The starting design here is a 71-residue, three-helix minibinder against a type II toxin-antitoxin system VapC family toxin from a Planctomycetota bacterium. VapC toxins are generally ribonucleases that a partner antitoxin keeps in check.

Target sequence: MNDLIVDSCVVVKLVLAEPDSEQTYQLFQSVRGAGGRLFVLDVALAEAANAVWKQHHRGLLDSSDAIRFLGYLLAAPVDIQASHHLMSAAFDIAVKYDRSVYDALFVALADDLQLTGVTADEPLWKAVNKDFPNIVLLRHWKP
Starting design: SRLEKMVAMIRMRMLIIQSEYGDDPEKLEEKLEEAEKEMDAEIDKEDLSDEKKEYLRDLFEESVEEVRAQQ

The two are predicted to dock like this:
């Protein structure tokens, strides 16, 4: 079993119900059950927290549940990776593939660690997968 | 929804327990028993039908068995 990187859109599916939340749980369970590690950028945690806040802001999640969901994000069995040392590489990727710096940081981390990066963002995957074949879609991931 | 919230809570709790205690069978079982008591109380407090509460209890029991099987 190999270590994986996941982006913010995958992490969010652990706490916010979406059609592929079950696949996300199975991915986490499979990797952790085999002793593998899941890496997440520090900025991706902030993005995931903001997604929970947006549900609250839209009236879809009350404040006590939003705080509880944040607690689950903070307790998620992931290893947090600093993003700042990747910034130069990420900026080059963002310019080359016309992606946000946040998307490019995820790609840069996967390239830096030589690990598979799992995303649910199909436009990102389409933009980079030919040059970064270690970026894969959640719906294509199998244990 | 309240059901979806409870499903997420069950899944996250089991994932955390598996990750932190999977290599320590005695501690793992202690944490699973603790989670069973806490989850039973959490499910009882929700404004959900008896059918949905039973679904959640079944889901939790299946999740516990899955964690045990990975020992």
């Amino acid at each position: 079993m190999n270590d994986l990187i996941v982006d913010s859109c995958v992490v969010v599916k652990l706490v916010l119900a979406e059609p592929d939340s079950e696949q996300t749980y199975q991915l986490f369970q499979s990797v952790r059950g085999a002793g593998g590690r899941l890496f997440v950028l520090d900025v991706a945690l902030a993005e995931a927290a903001n997604a929970v806040w947006k549900q609250h802001h839209r009236g879809l999640l009350d404040s006590s549940d939003a705080i509880r969901f944040l607690g689950y994000l903070l307790a998620a069995p992931v290893d947090i990776q600093a993003s700042h040392h990747l910034m130069s590489a990420a900026f080059d990727i963002a310019v080359k593939y016309d992606r946000s710096v946040y998307d490019a940081l995820f790609v840069a981390l996967a390239d830096d660690l030589q690990l598979t990066g799992v995303t649910a963002d199909e436009p990102l995957w389409k933009a980079v997968n030919k040059d970064f074949p270690n970026i894969v879609l959640l719906r294509h991931w199998k244990p | 929804s309240r059901l979806e919230k409870m499903v997420a809570m069950i899944r996250m709790r089991m994932l955390i327990i598996q990750s932190e205690y999977g290599d320590d069978p005695e501690k793992l079982e202690e944490k699973l028993e603790e989670a069973e008591k806490e989850m039973d109380a959490e499910i009882d407090k929700e404004d959900l039908s008896d059918e949905k509460k039973e679904y959640l209890r079944d889901l939790f029991e299946e999740s516990v068995e899955e964690v045990r099987a990975q020992q």

Both the structures and the verdicts on binding are computed, the verdicts coming from predicted interface scores; nothing here is measured.

In the model, helix 1 of the binder does most of the work. Its Leu15 sits against the target's Phe28 and Pro77, Met12 against the target's Leu14, Tyr72 and Ala76, and Ile16 against the target's Ala75. Charge pairs frame this greasy strip: binder Lys5 with target Asp65, binder Arg11 with target Glu22, and, from helix 2, binder Glu42 with target Arg68. The swapped residues below are always the binder's, and each candidate is compared with the template, meaning the best design so far.

The first candidate carries Leu15→Tyr plus Ser19→Tyr. Leu15 covers the target's Phe28 and Pro77, while Ser19 hydrogen-bonds to the target's Arg32 and also touches Pro77. The pair ranks far worse, so the template stays as it is. The model doesn't settle on a reliable placement, so there are no new contacts to read. Two bulky aromatics may simply be too large for this stretch.

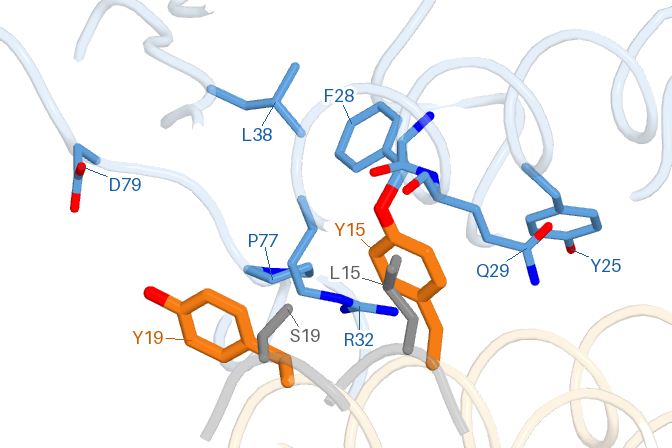
Leu15→Tyr plus Ser19→Tyr, old side chains in gray and new ones in orange, with target residues including Phe28, Arg32 and Pro77 in blue. In every panel, a dashed line is a polar contact in that particular model; the description keeps to bonds found in a majority of the models.

Next come Leu15→Ile plus Ser19→Trp, at the same two positions. Predicted binding is weaker, and the template is kept. Ile15 still reaches the target's Phe28 and Pro77 and adds Tyr25. Trp19 spreads over the target's Phe28, Val31, Arg32, Leu38 and Pro77, but the serine's hydrogen bond to Arg32 is gone. Contact grows overall, so the contacts don't explain the drop.

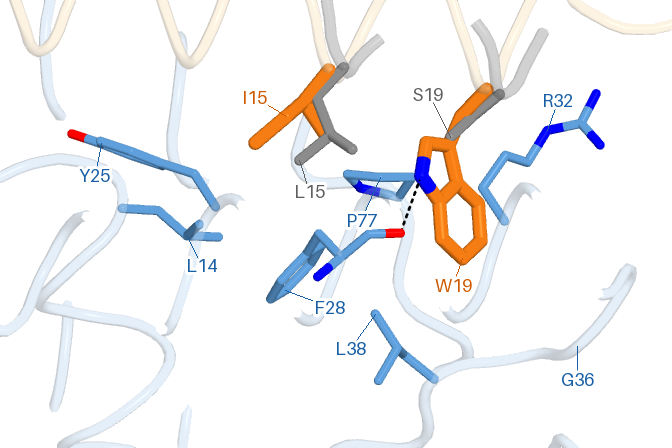
Leu15→Ile plus Ser19→Trp, near target residues Tyr25, Phe28, Arg32, Leu38 and Pro77.

Arg11→Ala plus Gln18→Asn follows. Arg11 forms a salt bridge with the target's Glu22 and lies along Tyr25; Gln18 only grazes the target's Gln29 and Gly33. The modelled interface deteriorates, and neither swap is carried forward. Ala11 still meets Tyr25 but can't pair with Glu22, and Asn18 holds no lasting contact. The lost charge pair is a plausible cause, though the two swaps aren't separated.

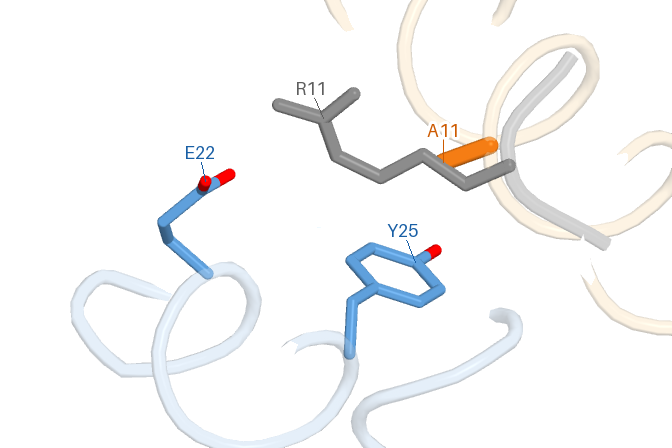
Arg11→Ala, with target residues Glu22 and Tyr25.

Another candidate makes two conservative changes, Glu4→Asp plus Lys5→Arg. Glu4 rests on the target's Ala17, and Lys5 pairs with Asp65 while lying against Phe69. The result is level with the template, which doesn't change. Asp4 and Arg5 keep all of those contacts. That fits the chemistry, since both swaps preserve charge.

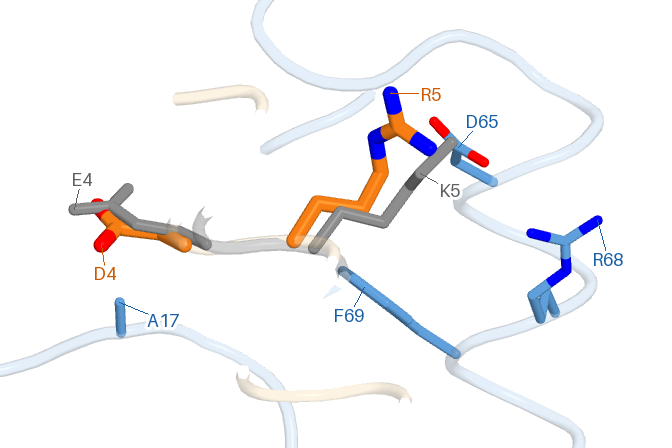
Glu4→Asp plus Lys5→Arg, with target residues Ala17, Asp65, Arg68 and Phe69.

Now Met14→Lys plus Leu15→His. Met14 has only a glancing contact with the target's Tyr25, whereas Leu15 covers Phe28 and Pro77. This one ranks far worse and is dropped. Again the model gives no dependable placement. Putting more polar side chains in or beside a greasy contact probably hurts, but the pair can't say which swap matters more.

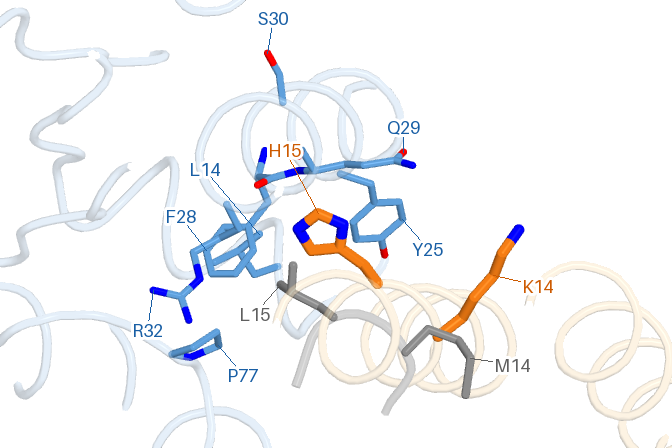
Met14→Lys plus Leu15→His, near target residues Tyr25, Phe28, Gln29 and Pro77.

Ala8→Phe is a single swap. Ala8 makes one small contact, with the target's Val15. The candidate ranks worse, and Ala8 stays. Phe8 actually touches more of the target: Leu14, Val15, Phe69 and Tyr72. The contacts therefore don't account for the loss; extra greasy surface is not enough by itself here.

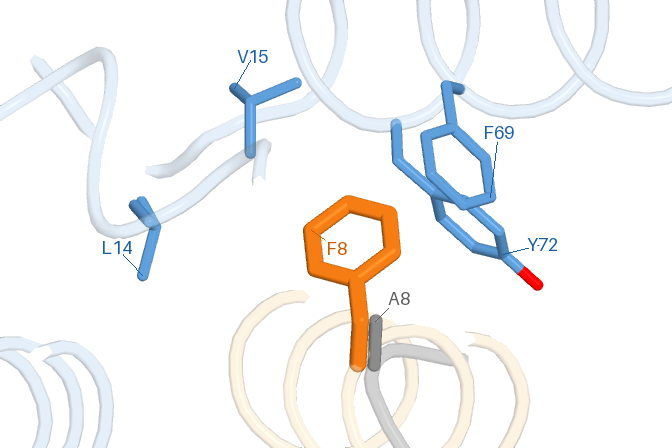
Ala8→Phe, with target residues Leu14, Val15, Phe69 and Tyr72.

Met12→Leu plus Met14→Leu trims two methionines. Met12 spans the target's Leu14, Tyr72 and Ala76; Met14 just brushes Tyr25. Predicted binding is weaker, and both methionines remain. Leu12 keeps Leu14 and Tyr72 but loses Ala76, Leu14 of the binder finds nothing steady, and binder Ala8 comes away from the target's Val15. Leucine's shorter side chain may be part of the reason.

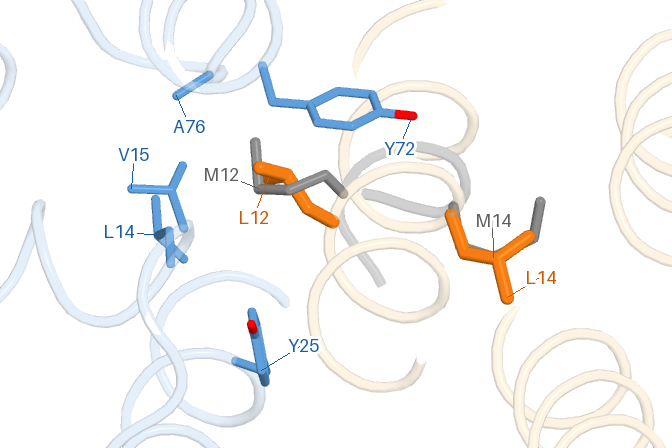
Met12→Leu plus Met14→Leu, with target residues Leu14, Val15, Tyr25, Tyr72 and Ala76.

Ile16→Met works on the residue that sits against the target's Ala75. The modelled interface gets worse, so isoleucine is retained. Met16 still touches Ala75, and binder Gln18 picks up the target's Gly33, but binder Met9 loses Arg68. Perhaps the longer, more flexible chain suits this spot less well, though the contact changes are small.

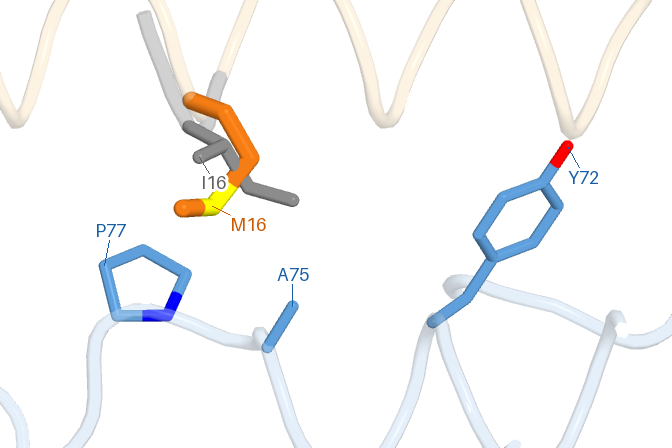
Ile16→Met, with target residues Tyr72, Ala75 and Pro77.

In Met9→Phe plus Glu66→Gln, Met9 starts out against the target's Arg68 and Tyr72, and Glu66, on helix 3, skims Gln29. There is no real change in rank, and the template stands. Phe9 is left with a light touch on Tyr72, while Gln66 hydrogen-bonds to the target's Gln26 and lies on Gln29. Weaker contact at one position may be offsetting the gain at the other.

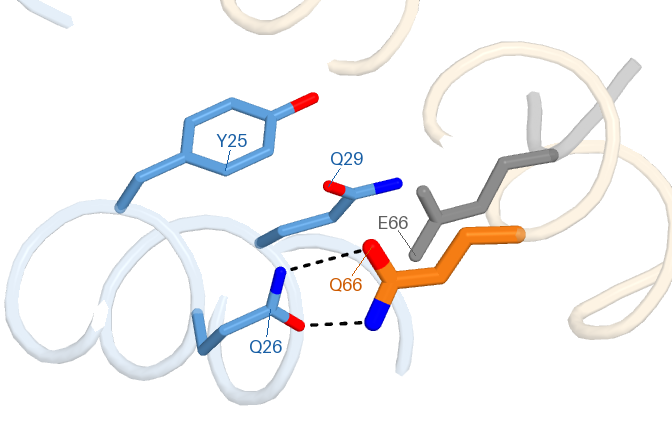
Glu66→Gln, with target residues Tyr25, Gln26 and Gln29.

Lys5→Pro plus Gln18→Arg revisits two positions. Lys5 pairs with the target's Asp65 and lies on Phe69; Gln18 has its faint contact with Gln29 and Gly33. Once more the outcome is about even, and neither swap is adopted. Pro5 still touches Asp65 and Phe69 but has no charge to offer, whereas Arg18 hydrogen-bonds to the target's Gln29. A lost salt bridge and new polar contacts may roughly cancel.

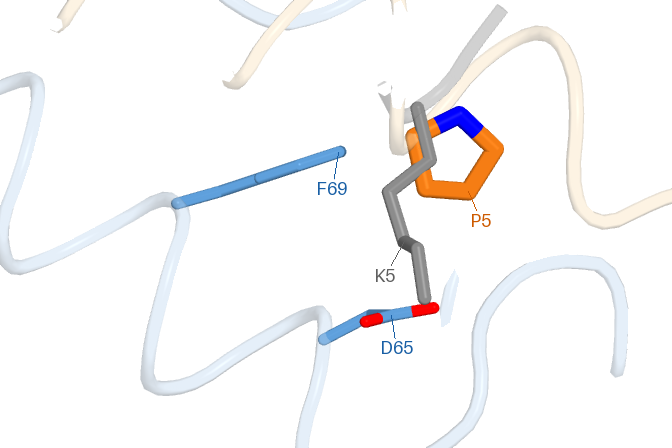
Lys5→Pro, with target residues Asp65 and Phe69.

Ala8→Arg plus Met9→Phe comes next. Before the change, Ala8 touches the target's Val15, and Met9 touches Arg68 and Tyr72. The modelled interface improves, and both swaps join the template. Arg8 forms a salt bridge with the target's Glu22, hydrogen-bonds to the backbone of Ser21 and lies along Val15, Leu16 and Ala17. Phe9 covers Arg68, Phe69 and Tyr72. The new charge pair is a likely contributor, but the swaps arrive together, so neither gets sole credit.

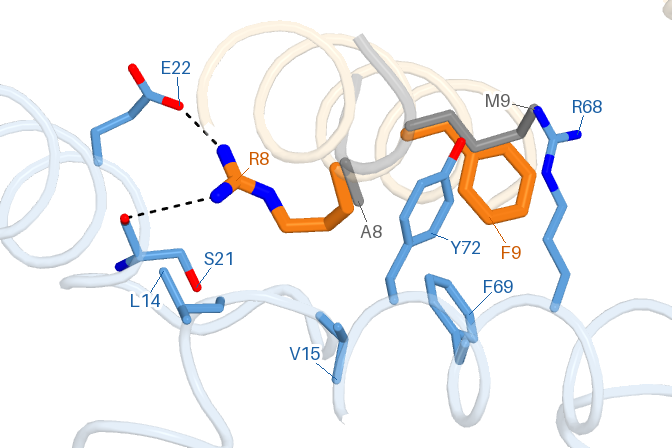
Ala8→Arg plus Met9→Phe, with target residues including Val15, Ser21, Glu22, Arg68, Phe69 and Tyr72.

Val67→Ile adds a little bulk on helix 3, at a residue with no lasting contact to the target. It ranks about the same, and Val67 stays. Ile67 manages only a slight touch on the target's Gln29, which fits a swap at the margin of the interface.

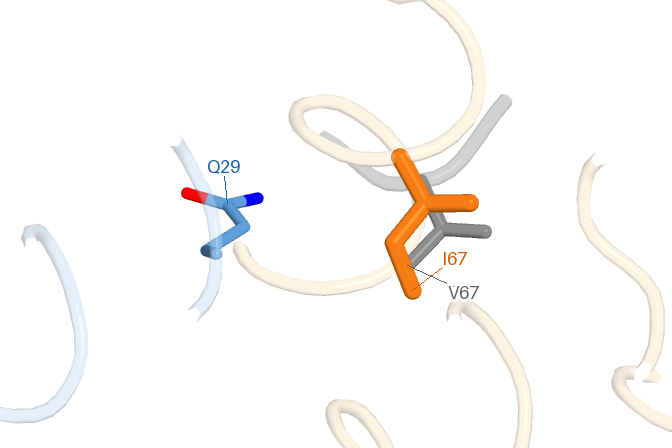
Val67→Ile, with target residue Gln29.

Arg8→Lys plus Phe9→Tyr tests close relatives of the two newest residues. Arg8 holds the target's Glu22 and Ser21, and Phe9 lies over Arg68, Phe69 and Tyr72. Predicted binding is weaker, so Arg8 and Phe9 remain. Lys8 hydrogen-bonds to Ser21 and to the backbone of Lys13 and Leu16, but loses the Glu22 salt bridge. Tyr9 keeps only Tyr72, and binder Glu42 lets go of Arg68. Losing charge pairs is a reasonable explanation.

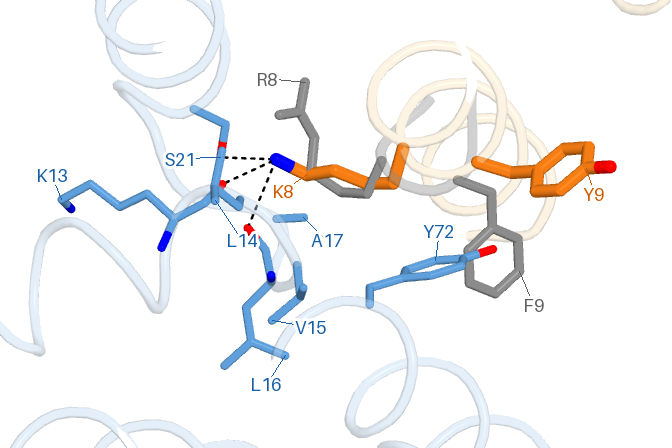
Arg8→Lys plus Phe9→Tyr, with target residues including Lys13, Val15, Leu16, Ser21 and Tyr72.

Met12→Leu returns, this time plus Arg13→Lys. In the current template Met12 meets the target's Leu14, Val15, Tyr72 and Ala76, and Arg13 sits close to Arg68, like charge near like. The candidate ranks far worse and is discarded. Leu12 again misses Ala76, Lys13 has no steady contact, and binder Phe9 and Leu15 lose Phe69 and Pro77 respectively. Lys13 keeps the positive charge, so it offers no electrostatic remedy, but the contacts don't fully explain so large a drop.

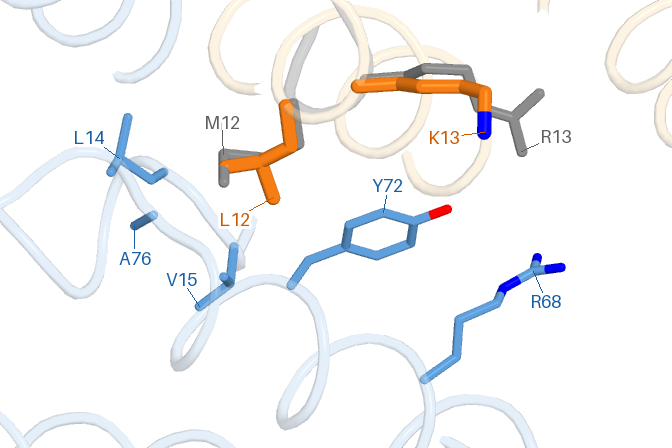
Met12→Leu plus Arg13→Lys, with target residues Leu14, Val15, Arg68, Tyr72 and Ala76.

Met12→Asn plus Ser19→Gln puts polar amides at both positions. Met12 has the greasy contacts just described, and Ser19 holds the target's Arg32 and Pro77. This pair also ranks far worse, leaving the template alone. No trustworthy placement emerges, so the new contacts are unknown. Polar Asn12 is a poor match for mostly nonpolar surroundings, which may be part of the problem.

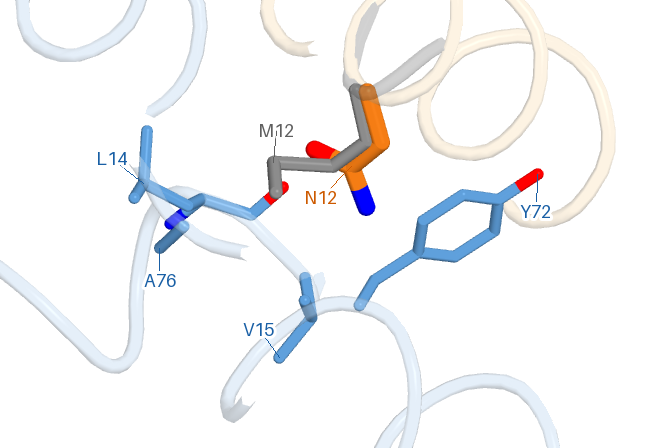
Met12→Asn, laid onto the earlier design's pose, with target residues Leu14, Val15, Tyr72 and Ala76.

Gln18→Met plus Gln70→Leu goes the other way, from polar to nonpolar. Gln18 lies on the target's Gln29, and Gln70, on helix 3, lightly touches Gln29 and Gly33. The candidate ranks better, and both swaps are carried forward. Met18 now covers Gln29, Arg32 and Gly33, and Leu70 settles on Gln29. Elsewhere, binder Arg2 forms a salt bridge with Asp65 as Lys5 shifts from it to Leu61. Nonpolar side chains probably cover this edge more fully, but the two aren't tested apart.

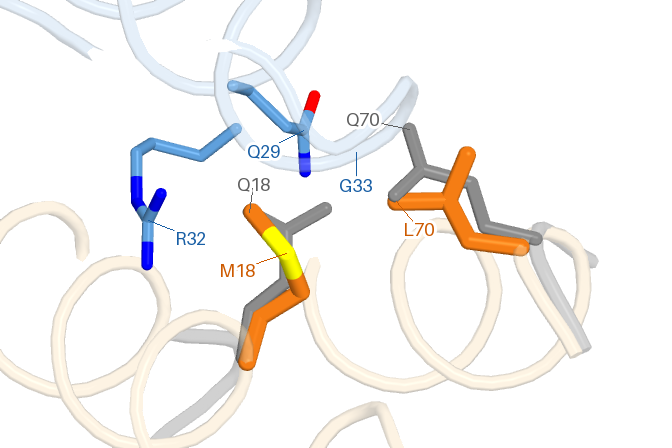
Gln18→Met plus Gln70→Leu, with target residues Gln29, Arg32 and Gly33.

Arg8→Pro plus Met18→Gln undoes one recent change and replaces another. Arg8 pairs with the target's Glu22 and lies along Val15 through Ala17, Ser21 and Phe69; Met18 covers Gln29, Arg32 and Gly33. The modelled interface deteriorates, and Arg8 and Met18 stay. Pro8 touches Val15, Phe69 and Tyr72 without any charge pair, Gln18 has only faint contacts, and binder Phe9 loses Arg68 and Phe69. The missing salt bridge probably contributes.

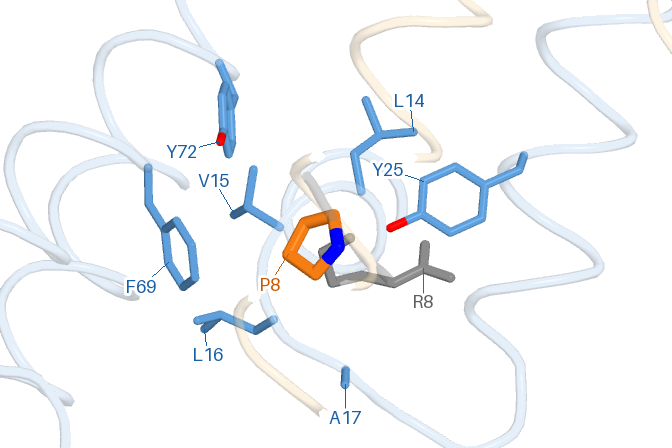
Arg8→Pro, with target residues including Val15, Leu16, Ala17, Phe69 and Tyr72.

Arg13→Asp reverses a charge. Arg13 sits near the target's Arg68 without a favorable contact of its own. Predicted binding is stronger, and Asp13 enters the template. It hydrogen-bonds to the target's Tyr72 and rests against it, while Lys5 regains Asp65 as Arg2 gives up its salt bridge there. Removing a positive charge from beside Arg68 is the simplest explanation, and this swap stands alone, so the credit is its own.

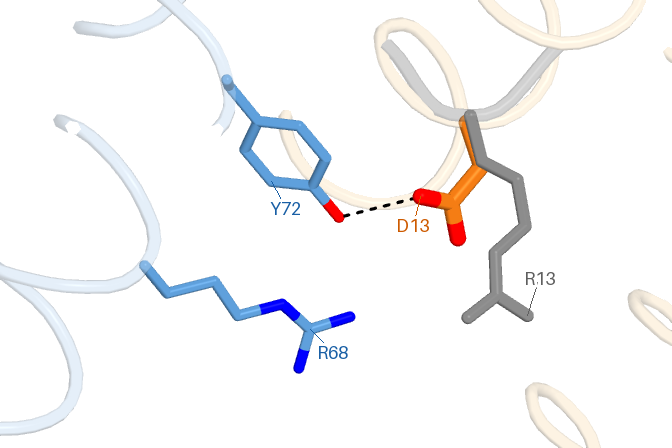
Arg13→Asp, with target residues Arg68 and Tyr72.

Finally, Leu15→Thr tests position 15 by itself. Leu15 now touches the target's Leu14, Phe28 and Pro77. The candidate ranks worse, and leucine stays. Thr15 keeps only Pro77, and even a new salt bridge between binder Asp13 and target Arg68 doesn't rescue the rank. A smaller, more polar side chain likely leaves the greasy patch undercovered.

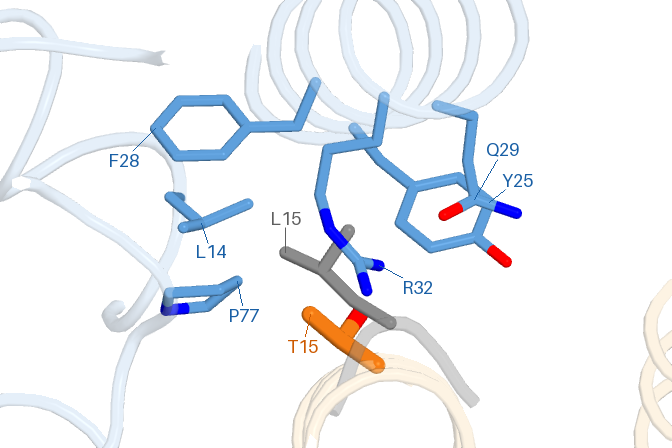
Leu15→Thr, with target residues Leu14, Phe28, Gln29, Arg32 and Pro77.

That leaves the template with Ala8→Arg, Met9→Phe, Arg13→Asp, Gln18→Met and Gln70→Leu as the best design overall, ranking far better than the start.

Final design: SRLEKMVRFIRMDMLIIMSEYGDDPEKLEEKLEEAEKEMDAEIDKEDLSDEKKEYLRDLFEESVEEVRALQ

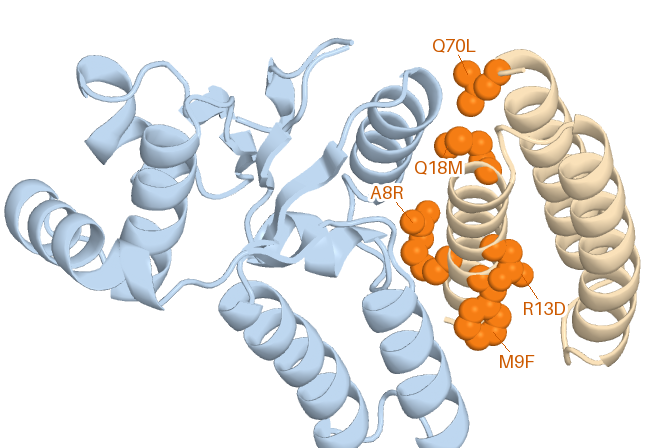
The whole final complex, target in pale blue and binder in pale orange, with side chains that differ from the start as orange spheres.

So what does this target want? The predictions favor a greasy ridge on helix 1 flanked by well-placed charges. Position 15 is the clearest: keep leucine against the target's Leu14, Phe28 and Pro77. Threonine alone ranks worse, and tyrosine, isoleucine and histidine fare no better in pairs. Methionine is the best choice seen at 12, although leucine and asparagine there were only tried alongside other swaps. Isoleucine at 16 is preferred to methionine.

For charge, favor arginine at 8 and 11, both facing the target's Glu22, with the caveat that their evidence comes from pairs. At 13, avoid a positive charge near the target's Arg68; aspartate is the isolated gain. A positive residue at 5 suits the target's Asp65, but proline's level result, in a pair, means it may not be essential. Glu42 pairs with Arg68 and was never varied.

Around the edges, phenylalanine at 9 looks useful beside arginine at 8, and methionine at 18 with leucine at 70 does well as a pair. Serine at 19 is worth keeping, since tyrosine, tryptophan and glutamine all appear in weaker pairs. Above all, don't just add bulk: phenylalanine at 8 touches more of the target and still ranks worse.